# Substitutions in a minibinder against a ModE family regulator

The target is a putative ModE family transcriptional regulator from Desulfococcaceae.

Target sequence: MEKDKPIQWRLRSKIWLEVEGRPVMGEGRMAMLQAIYRHGSIIEASRETGIPYRKMRGAIRDMEKIIGRPLVHAYRGGDDGGGAVLTADALSLIDSFKKFSSDVQKEAGVRL

Starting minibinder: SKEIRSGGVEFLLEPAEEENEEEVLKWIYDDDVLEELSKREEPIVVEREPNSPALRVTVKAGTSLEEALDIIREFINQ

Backbone model:
Amino acid sequence: MEKDKPIQWRLRSKIWLEVEGRPVMGEGRMAMLQAIYRHGSIIEASRETGIPYRKMRGAIRDMEKIIGRPLVHAYRGGDDGGGAVLTADALSLIDSFKKFSSDVQKEAGVRL
Amino acid sequence: SKEIRSGGVEFLLEPAEEENEEEVLKWIYDDDVLEELSKREEPIVVEREPNSPALRVTVKAGTSLEEALDIIREFINQ
Repeated sequence: MEKDKPIQWRLRSKIWLEVEGRPVMGEGRMAMLQAIYRHGSIIEASRETGIPYRKMRGAIRDMEKIIGRPLVHAYRGGDDGGGAVLTADALSLIDSFKKFSSDVQKEAGVRL
Repeated sequence: SKEIRSGGVEFLLEPAEEENEEEVLKWIYDDDVLEELSKREEPIVVEREPNSPALRVTVKAGTSLEEALDIIREFINQ
């Protein structure tokens, strides 16, 4: 095709946070943490998201290993299998992701 | 919280709904576009998305978002 025939493009973005160059959290993991926050339970978050419980636990461990700090405190309740709370670091990570996502959306929203 | 300011970004350039898919494919397989795509030493890497009239753009670490978007704009307008 001749030059000066500009294709109209749509731009989609995929982002992730890194710690020391290592990917730690993308949208899937962020949604996982938010579900745990809403339910106070990894099991209930697993049910809502459709992510197997074991995969959620593995993802949490991976993030904690990369960051070097706990993100989820899971504890056993006496009766019904316990609960889970996000640490302050996990909440900060979610906020950082939202901020970065907003920045990317704002910049990418400029006409391309 | 403070050690992460910006992370990795990957863009997917898709033709707008109104565009003709065959014409887009001809554009992305043009020899001039192929030459541009082979410049792997740039701050972004542009690749064809398999089975799609789309382009995948990976932004190298340390590249500002504004710089990456400017390069993308130059690329798609050539």

Every structure and outcome here comes from computer prediction rather than measurement.

## A61P/R73V

Is A61P/R73V likely to hurt the interaction with the target? No, it is predicted to help, and this mutant becomes the current lead.

In the binder's third helix, Arg73 rests against target Leu112, while Val73 touches both Leu112 and Arg111. Removing a positive charge beside the target's arginine may make this patch more compatible. Binder loop position 61 has no lasting target contact as alanine or proline, although proline could stiffen the loop. Either substitution may contribute.

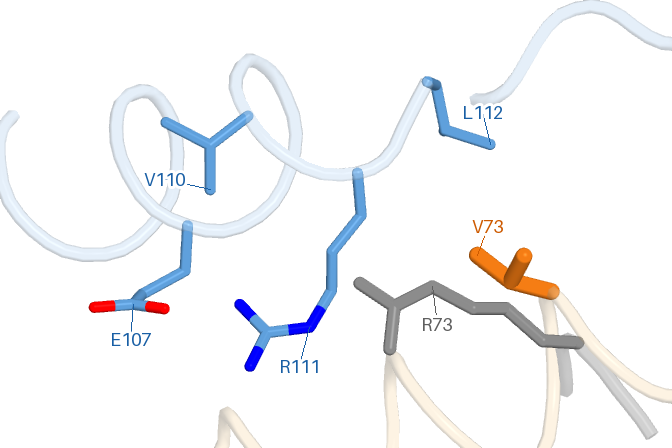
R73V beside target Glu107, Val110, Arg111 and Leu112, with the old side chain gray, the new one orange and target residues blue. Throughout, dashed lines are the polar contacts of just the one model drawn; only those that persist from model to model count as bonds in the text.

## L12Y/L13K/P15I

Does the L12Y/L13K/P15I mutant bind less or more avidly than the current lead? Far less avidly, by prediction, so it is dropped.

In the lead's first strand, Leu12 forms a backbone hydrogen bond with target Arg12, Leu13 lies against target Trp9 and Leu11, and Pro15 meets that same tryptophan. The mutant cannot be placed reliably, so its contacts are unknown. A charged lysine in the hydrophobic site of binder Leu13 is one plausible cause.

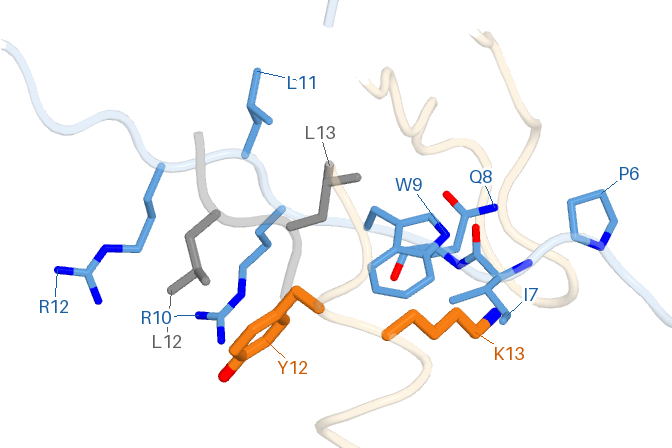
L12Y and L13K, laid onto the earlier design's pose, beside target residues Pro6 through Arg12.

## S1G/A16L

Is S1G/A16L expected to keep, gain or lose binding? It is likely to keep it, and the lead is unchanged.

Binder Ser1 only grazes target Arg69, so glycine gives up little. In the loop after the binder's first strand, Leu16 retains alanine's backbone bond and contact with target Gln8 and also reaches target Trp9 and Arg10. Binder Pro15, however, loses its contact with that tryptophan, so gains and losses may cancel.

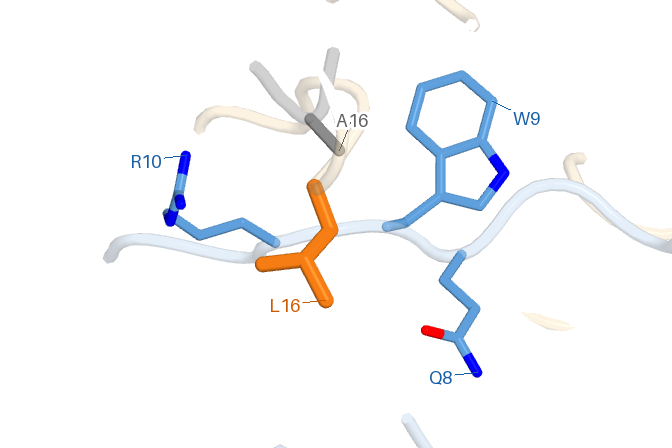
A16L beside target Gln8, Trp9 and Arg10.

## P15G/I76G

Would P15G/I76G harm the interaction? Yes, the predicted harm is large, and neither substitution is kept.

Binder Pro15, in the first strand, and Ile76, in the third helix, both press against target Trp9. Gly15 merely brushes that region, and Gly76 offers a backbone hydrogen bond in place of hydrophobic contact. Uncovering the large indole ring probably costs more than this bond returns, and the glycines may also loosen the binder's fold.

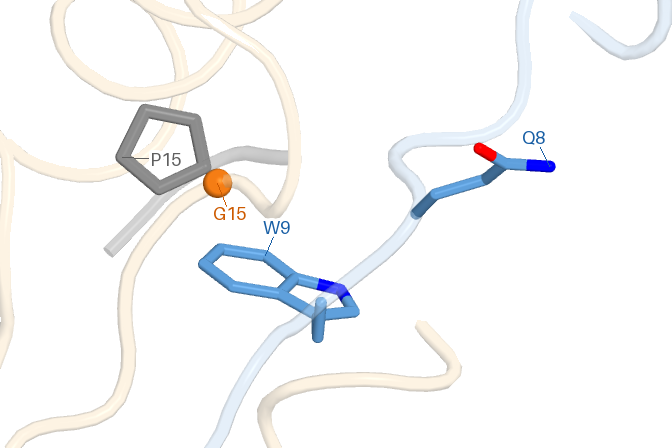
P15G beside target Gln8 and Trp9.

## E10T/L55I

Should the E10T/L55I mutant bind less or more avidly than the current lead? Less avidly, according to the prediction, so the lead stands.

In the binder's first strand, Thr10 preserves the backbone bond to target Lys14 but loses the contact that the longer glutamate makes with target Trp16. Binder position 55, in the third strand, touches target Trp9 either way. The lost Trp16 contact could matter, as could isoleucine's different shape.

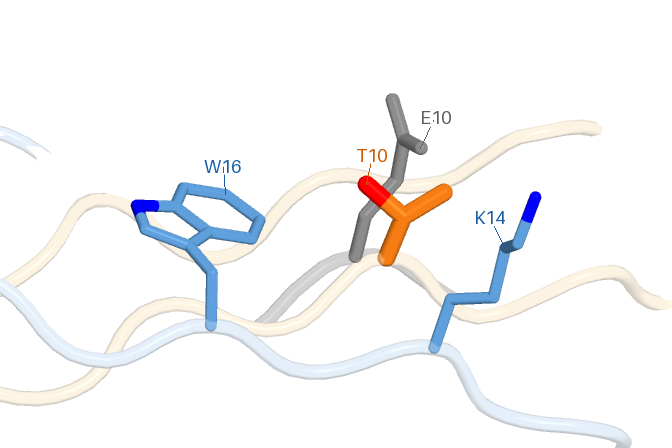
E10T beside target Lys14 and Trp16.

## G8A/D70E

Will G8A/D70E keep, gain or lose binding? It is expected to keep about the same binding and is not adopted.

In the binder's first strand, Ala8 maintains glycine's backbone bond to target Trp16 and adds contact with target Trp16 and Glu18. In the third helix, Glu70 forms the same salt bridge to target Arg111 as aspartate does. There seems to be room for both small extensions, with no net reward.

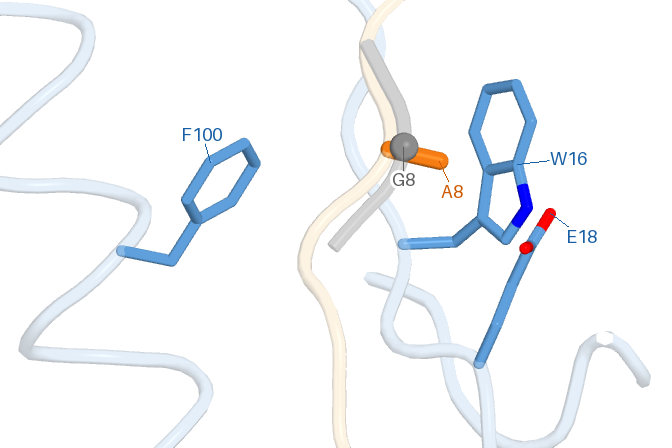
G8A beside target Trp16, Glu18 and Phe100.

## G8L/A16L

Is G8L/A16L likely to weaken the interaction? No, the predicted interaction stays about the same, and the lead remains.

Both binder positions retain their backbone bonds. Leu8 adds side-chain contact with target Trp16, and Leu16 adds contact with target Arg10. Meanwhile binder Glu10 leaves target Trp16, and binder Glu14 loses its salt bridge to target Arg10. The leucines may simply be trading contacts with their neighbors.

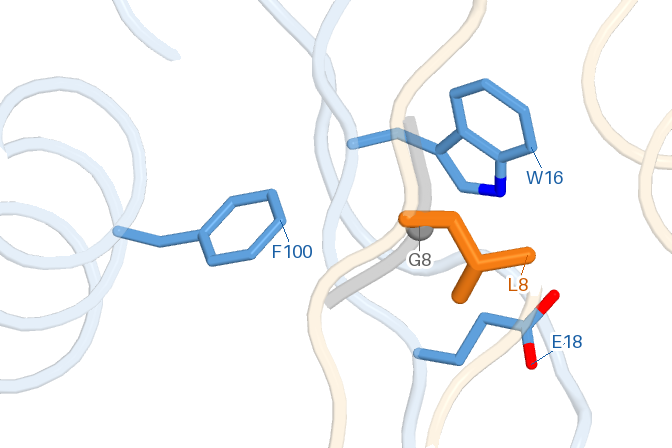
G8L beside target Trp16, Glu18 and Phe100.

## G8A/L13V/W27F

Does G8A/L13V/W27F bind less or more avidly than the current lead? About equally avidly, as modelled, and it is not carried forward.

Binder Ala8 again touches target Trp16 and Glu18, and Val13 retains leucine's contacts with target Trp9 and Leu11. In the binder's first helix, Phe27 still meets target Trp9 but lacks tryptophan's reach to target Met1 and Ile7. Smaller hydrophobic residues appear adequate here, perhaps because Trp9 stays covered.

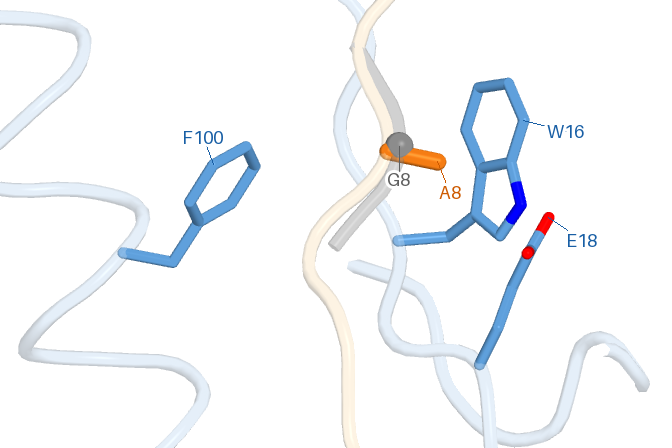
G8A with target Trp16, Glu18 and Phe100.

## L12H/A16L/E17D

Is L12H/A16L/E17D expected to keep, gain or lose binding? It is predicted to gain binding and becomes the current lead.

Locally, little changes. Binder His12 keeps the backbone bond to target Arg12, Leu16 adds contact with target Arg10, and loop position 17 has no stable partner before or after. The whole pose shifts, however. Binder Trp27 now lies along target Arg12, Ser13 and Lys14, binder Glu3 pairs with target Arg69, and binder Arg5 bonds to the backbone of target Ser92, though it also nears the like charge of Arg69.

The rearrangement may explain the gain. A16L has appeared in neutral mutants, so it is unlikely to be sufficient alone.

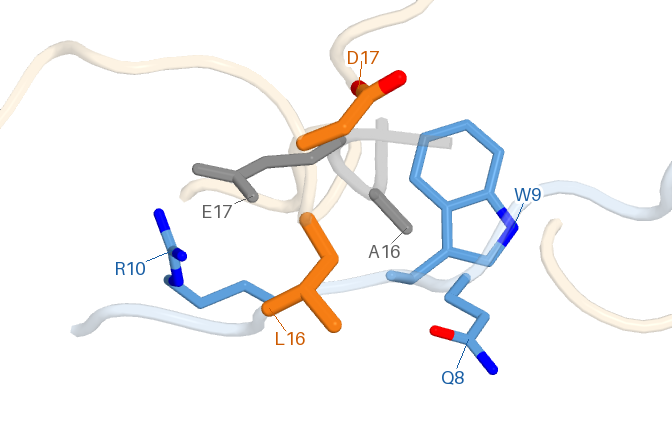
A16L and E17D beside target Gln8, Trp9 and Arg10.

## S6V/E14N

Would S6V/E14N hurt the interaction? Yes, it is predicted to hurt badly, and the mutant is discarded.

Both positions lie in the binder's first strand. Ser6 has a backbone bond to target Glu18, which Val6 exchanges for contact with target Phe100. Asn14 retains the backbone bond to target Arg10 but loses glutamate's salt bridges to target Arg10 and Arg12. Disturbed strand pairing, uncompensated loss of charge pairing, or both could be responsible.

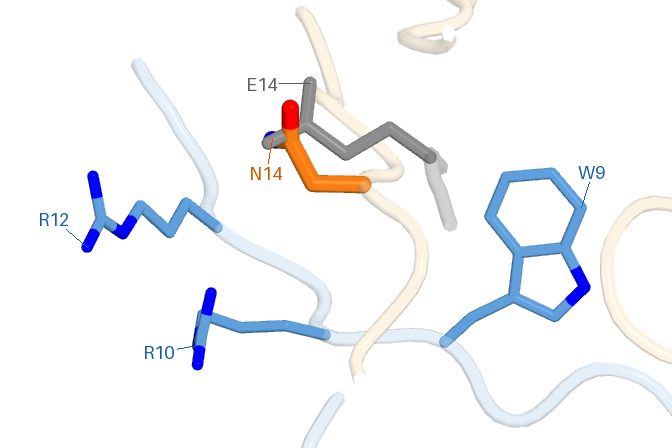
E14N beside target Trp9, Arg10 and Arg12.

## E3K/L16A/W27F

Is E3K/L16A/W27F a less or more avid binder than the current lead? Less avid, in the prediction, so it is set aside.

Binder Glu3 touches target Val19 and pairs with target Arg69. Lys3 does neither, possibly through charge repulsion. Binder Ala16 trades target Arg10 for Trp9, and as the pose shifts, Phe27 sits by target Ile7 and Trp9, without tryptophan's backbone bond to target Lys14. W27F seemed harmless in the earlier pose, but that tolerance need not carry over.

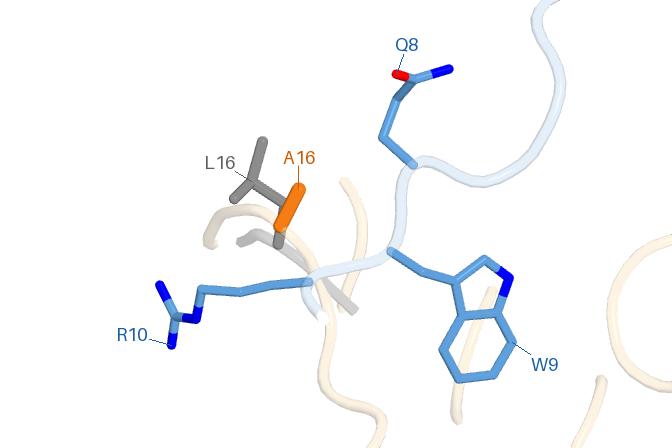
L16A beside target Gln8, Trp9 and Arg10.

## V9R/L34A

Should V9R/L34A keep, gain or lose binding? It is expected to lose a great deal and is rejected.

Val9, in the binder's first strand, nestles against target Ile15 and Val104, while Leu34, in the second helix, covers target Trp16 and Pro23. In the mutant's altered pose, Arg9 only skims target Lys14 and Trp16, and Ala34 has no lasting contact. Putting a charge into one hydrophobic site and trimming the side chain from another probably both carry a cost.

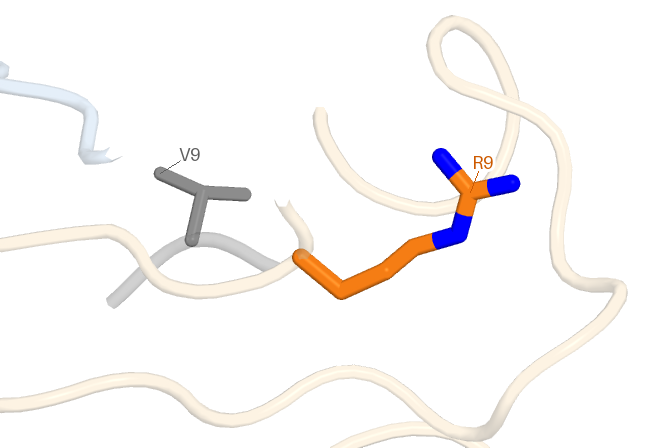
V9R, with the old binder laid onto the new pose and no target residue near enough to be drawn.

## E21F/E66L

Is E21F/E66L likely to damage the interaction? Yes, the computed damage is severe, so the lead is retained.

Binder Glu21, in the first helix, forms a salt bridge with target Arg12, and Glu66, in the third, forms one with target Arg111. Both bridges disappear and the pose moves. Phe21 finds no steady partner, while Leu66 lies against target Glu107 and Arg111. Acidic side chains appear to suit these sites better, although their separate contributions are unknown.

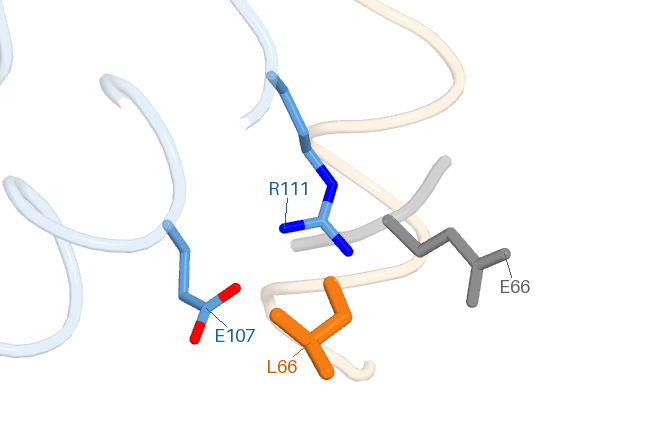
E66L beside target Glu107 and Arg111.

## E14I/L65M

Does E14I/L65M bind less or more avidly than the current lead? More avidly, by prediction, and it takes over as lead.

Binder Ile14 retains the backbone bond to target Arg10 but gives up the salt bridges to target Arg10 and Arg12. Binder Glu19 now pairs with both arginines instead. This handover, along with isoleucine's preference for strands, may explain the contrast with S6V/E14N. In the binder's third helix, Met65 touches target Val104 and Glu107 as leucine does, and its flexibility could also contribute.

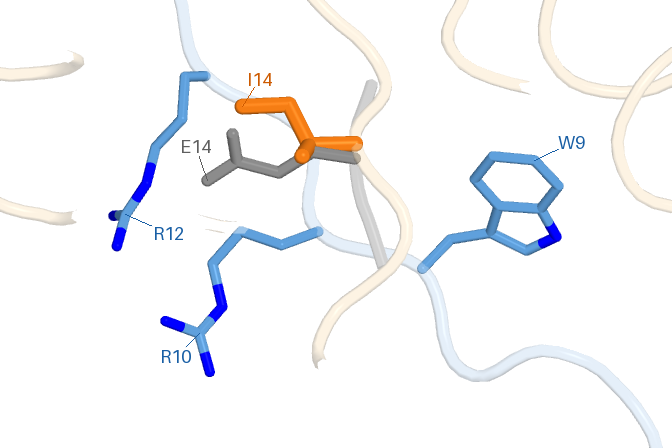
E14I beside target Trp9, Arg10 and Arg12.

## G8L/I72Y

Will G8L/I72Y keep, gain or lose binding? A large loss is predicted, and the lead stays.

Binder Leu8 lacks glycine's backbone bond to target Trp16 and hardly meets that strand. In the binder's third helix, Tyr72 keeps isoleucine's contact with target Leu11 and adds target Leu112. The bulkier residues may wedge the partners apart. G8L was tolerated alongside A16L in an earlier lead, which casts suspicion on the tyrosine or on tighter space in the present pose.

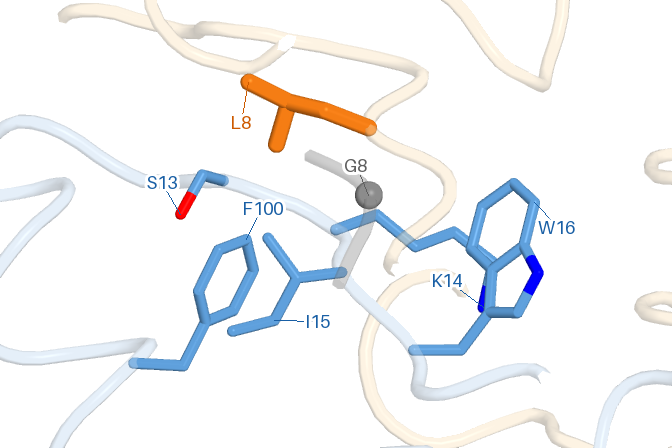
G8L beside target Ser13, Lys14, Ile15, Trp16 and Phe100.

## R5H/G7L/E19V

Would R5H/G7L/E19V impair the interaction? Yes, it is predicted to, and none of the substitutions is kept.

In the binder's first strand, His5 touches target Leu17 but lacks arginine's hydrogen bonds to target Ser92 and Ser96. Leu7 settles against target Ile15 and Phe100, where glycine makes little contact. Binder Val19 loses the salt bridges to target Arg10 and Arg12, although binder Glu21 picks them up. The added hydrophobic contact apparently does not offset the polar changes.

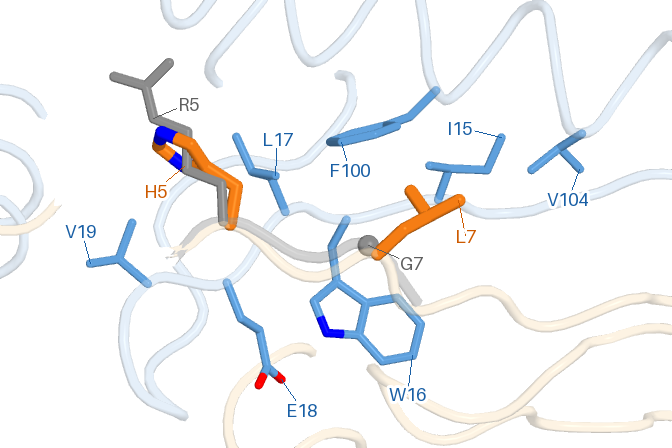
R5H and G7L beside target Ile15 through Val19, Phe100 and Val104.

## P61E/M65K

Should P61E/M65K bind less or more avidly than the current lead? Much less avidly, as modelled, so it is dropped.

In the present pose, binder Pro61 rests on target Trp16 and Glu18. Glu61 loses both contacts, perhaps repelled by the target's glutamate. Binder Lys65 still touches target Val104 but loses Glu107 despite their opposite charges, and a charged group may be poorly suited beside that valine.

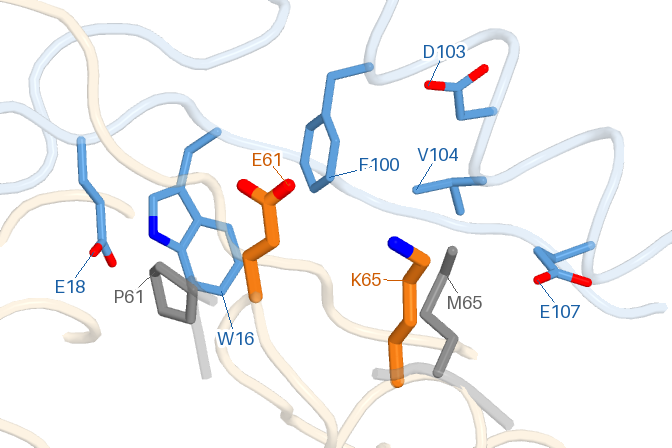
M65K and P61E with target Trp16, Glu18, Phe100, Asp103, Val104 and Glu107.

## G8M/P15M/I28H

Is G8M/P15M/I28H expected to keep, gain or lose binding? It is predicted to lose heavily and is not adopted.

Both binder methionines add contacts, Met8 with target Trp16 and Glu18, and Met15 with target Ile7. In the binder's first helix, however, His28 loses isoleucine's backbone bond to target Lys14 and its contact with target Glu27. Binder Glu19 also loses its salt bridges to target Arg10 and Arg12. These losses plausibly outweigh the additions.

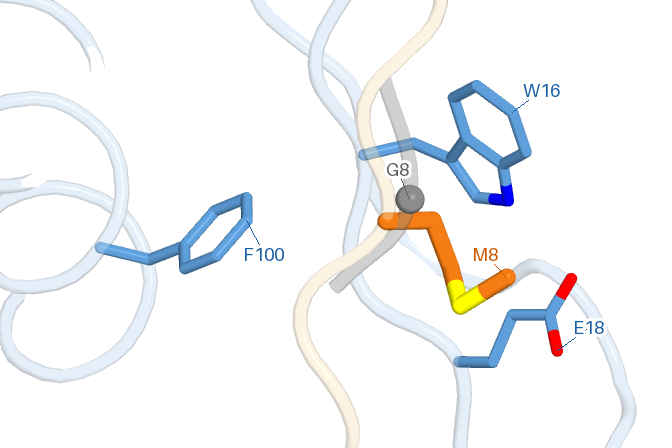
G8M beside target Trp16, Glu18 and Phe100.

## L12H/E14I/A16L/E17D/A61P/L65M/R73V

The best design combines A61P/R73V, L12H/A16L/E17D and E14I/L65M. Its interface is confidently modelled, and its predicted binding is far better than that of the starting design.

Final sequence: SKEIRSGGVEFHLIPLDEENEEEVLKWIYDDDVLEELSKREEPIVVEREPNSPALRVTVKPGTSMEEALDIIVEFINQ

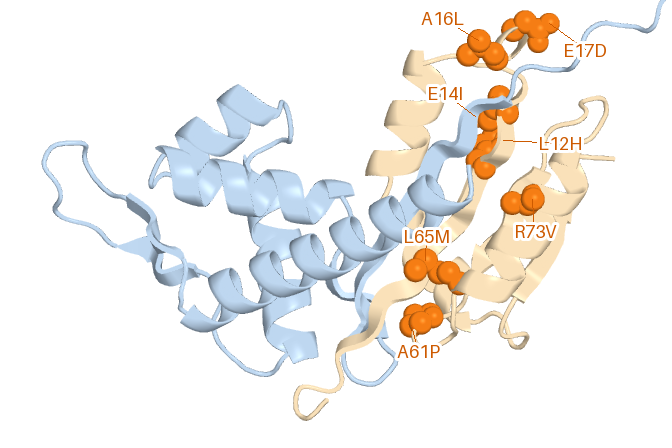
The whole final complex, with the target pale blue, the binder pale orange and side chains that differ from the start as orange spheres.

## What this target wants from a binder

The predictions favor a long binder strand paired with the target's own, with even-numbered binder positions from 4 to 16 making backbone bonds from target Glu20 to Gln8. Between them, they favor hydrophobic side chains at binder positions 9, 11, 13 and 15, facing target Trp9, Leu11, Ile15 and Val104. Binder Met65, Leu69, Ile72, Phe75 and Ile76 extend this nonpolar surface.

The favored pose also places binder Trp27 and Ile28 by target Lys14, and nonpolar Leu34 and Pro61 on target Trp16. Around these contacts, the predictions favor acidic binder residues near target Arg10, Arg12 and Arg111, such as Glu19, Glu21, Glu66 and Asp70, and a long hydrogen-bond donor at binder position 5. Binder position 14 can apparently do without its charge when a neighbor supplies one.

The predictions disfavor mutants that put charges at binder positions 9, 13, 61 or 65, strip side chains from around target Trp9, or break the strand pairing. Extra bulk at binder position 8 never accompanies a gain. Because every mutant combines substitutions, these preferences for individual positions remain inferences.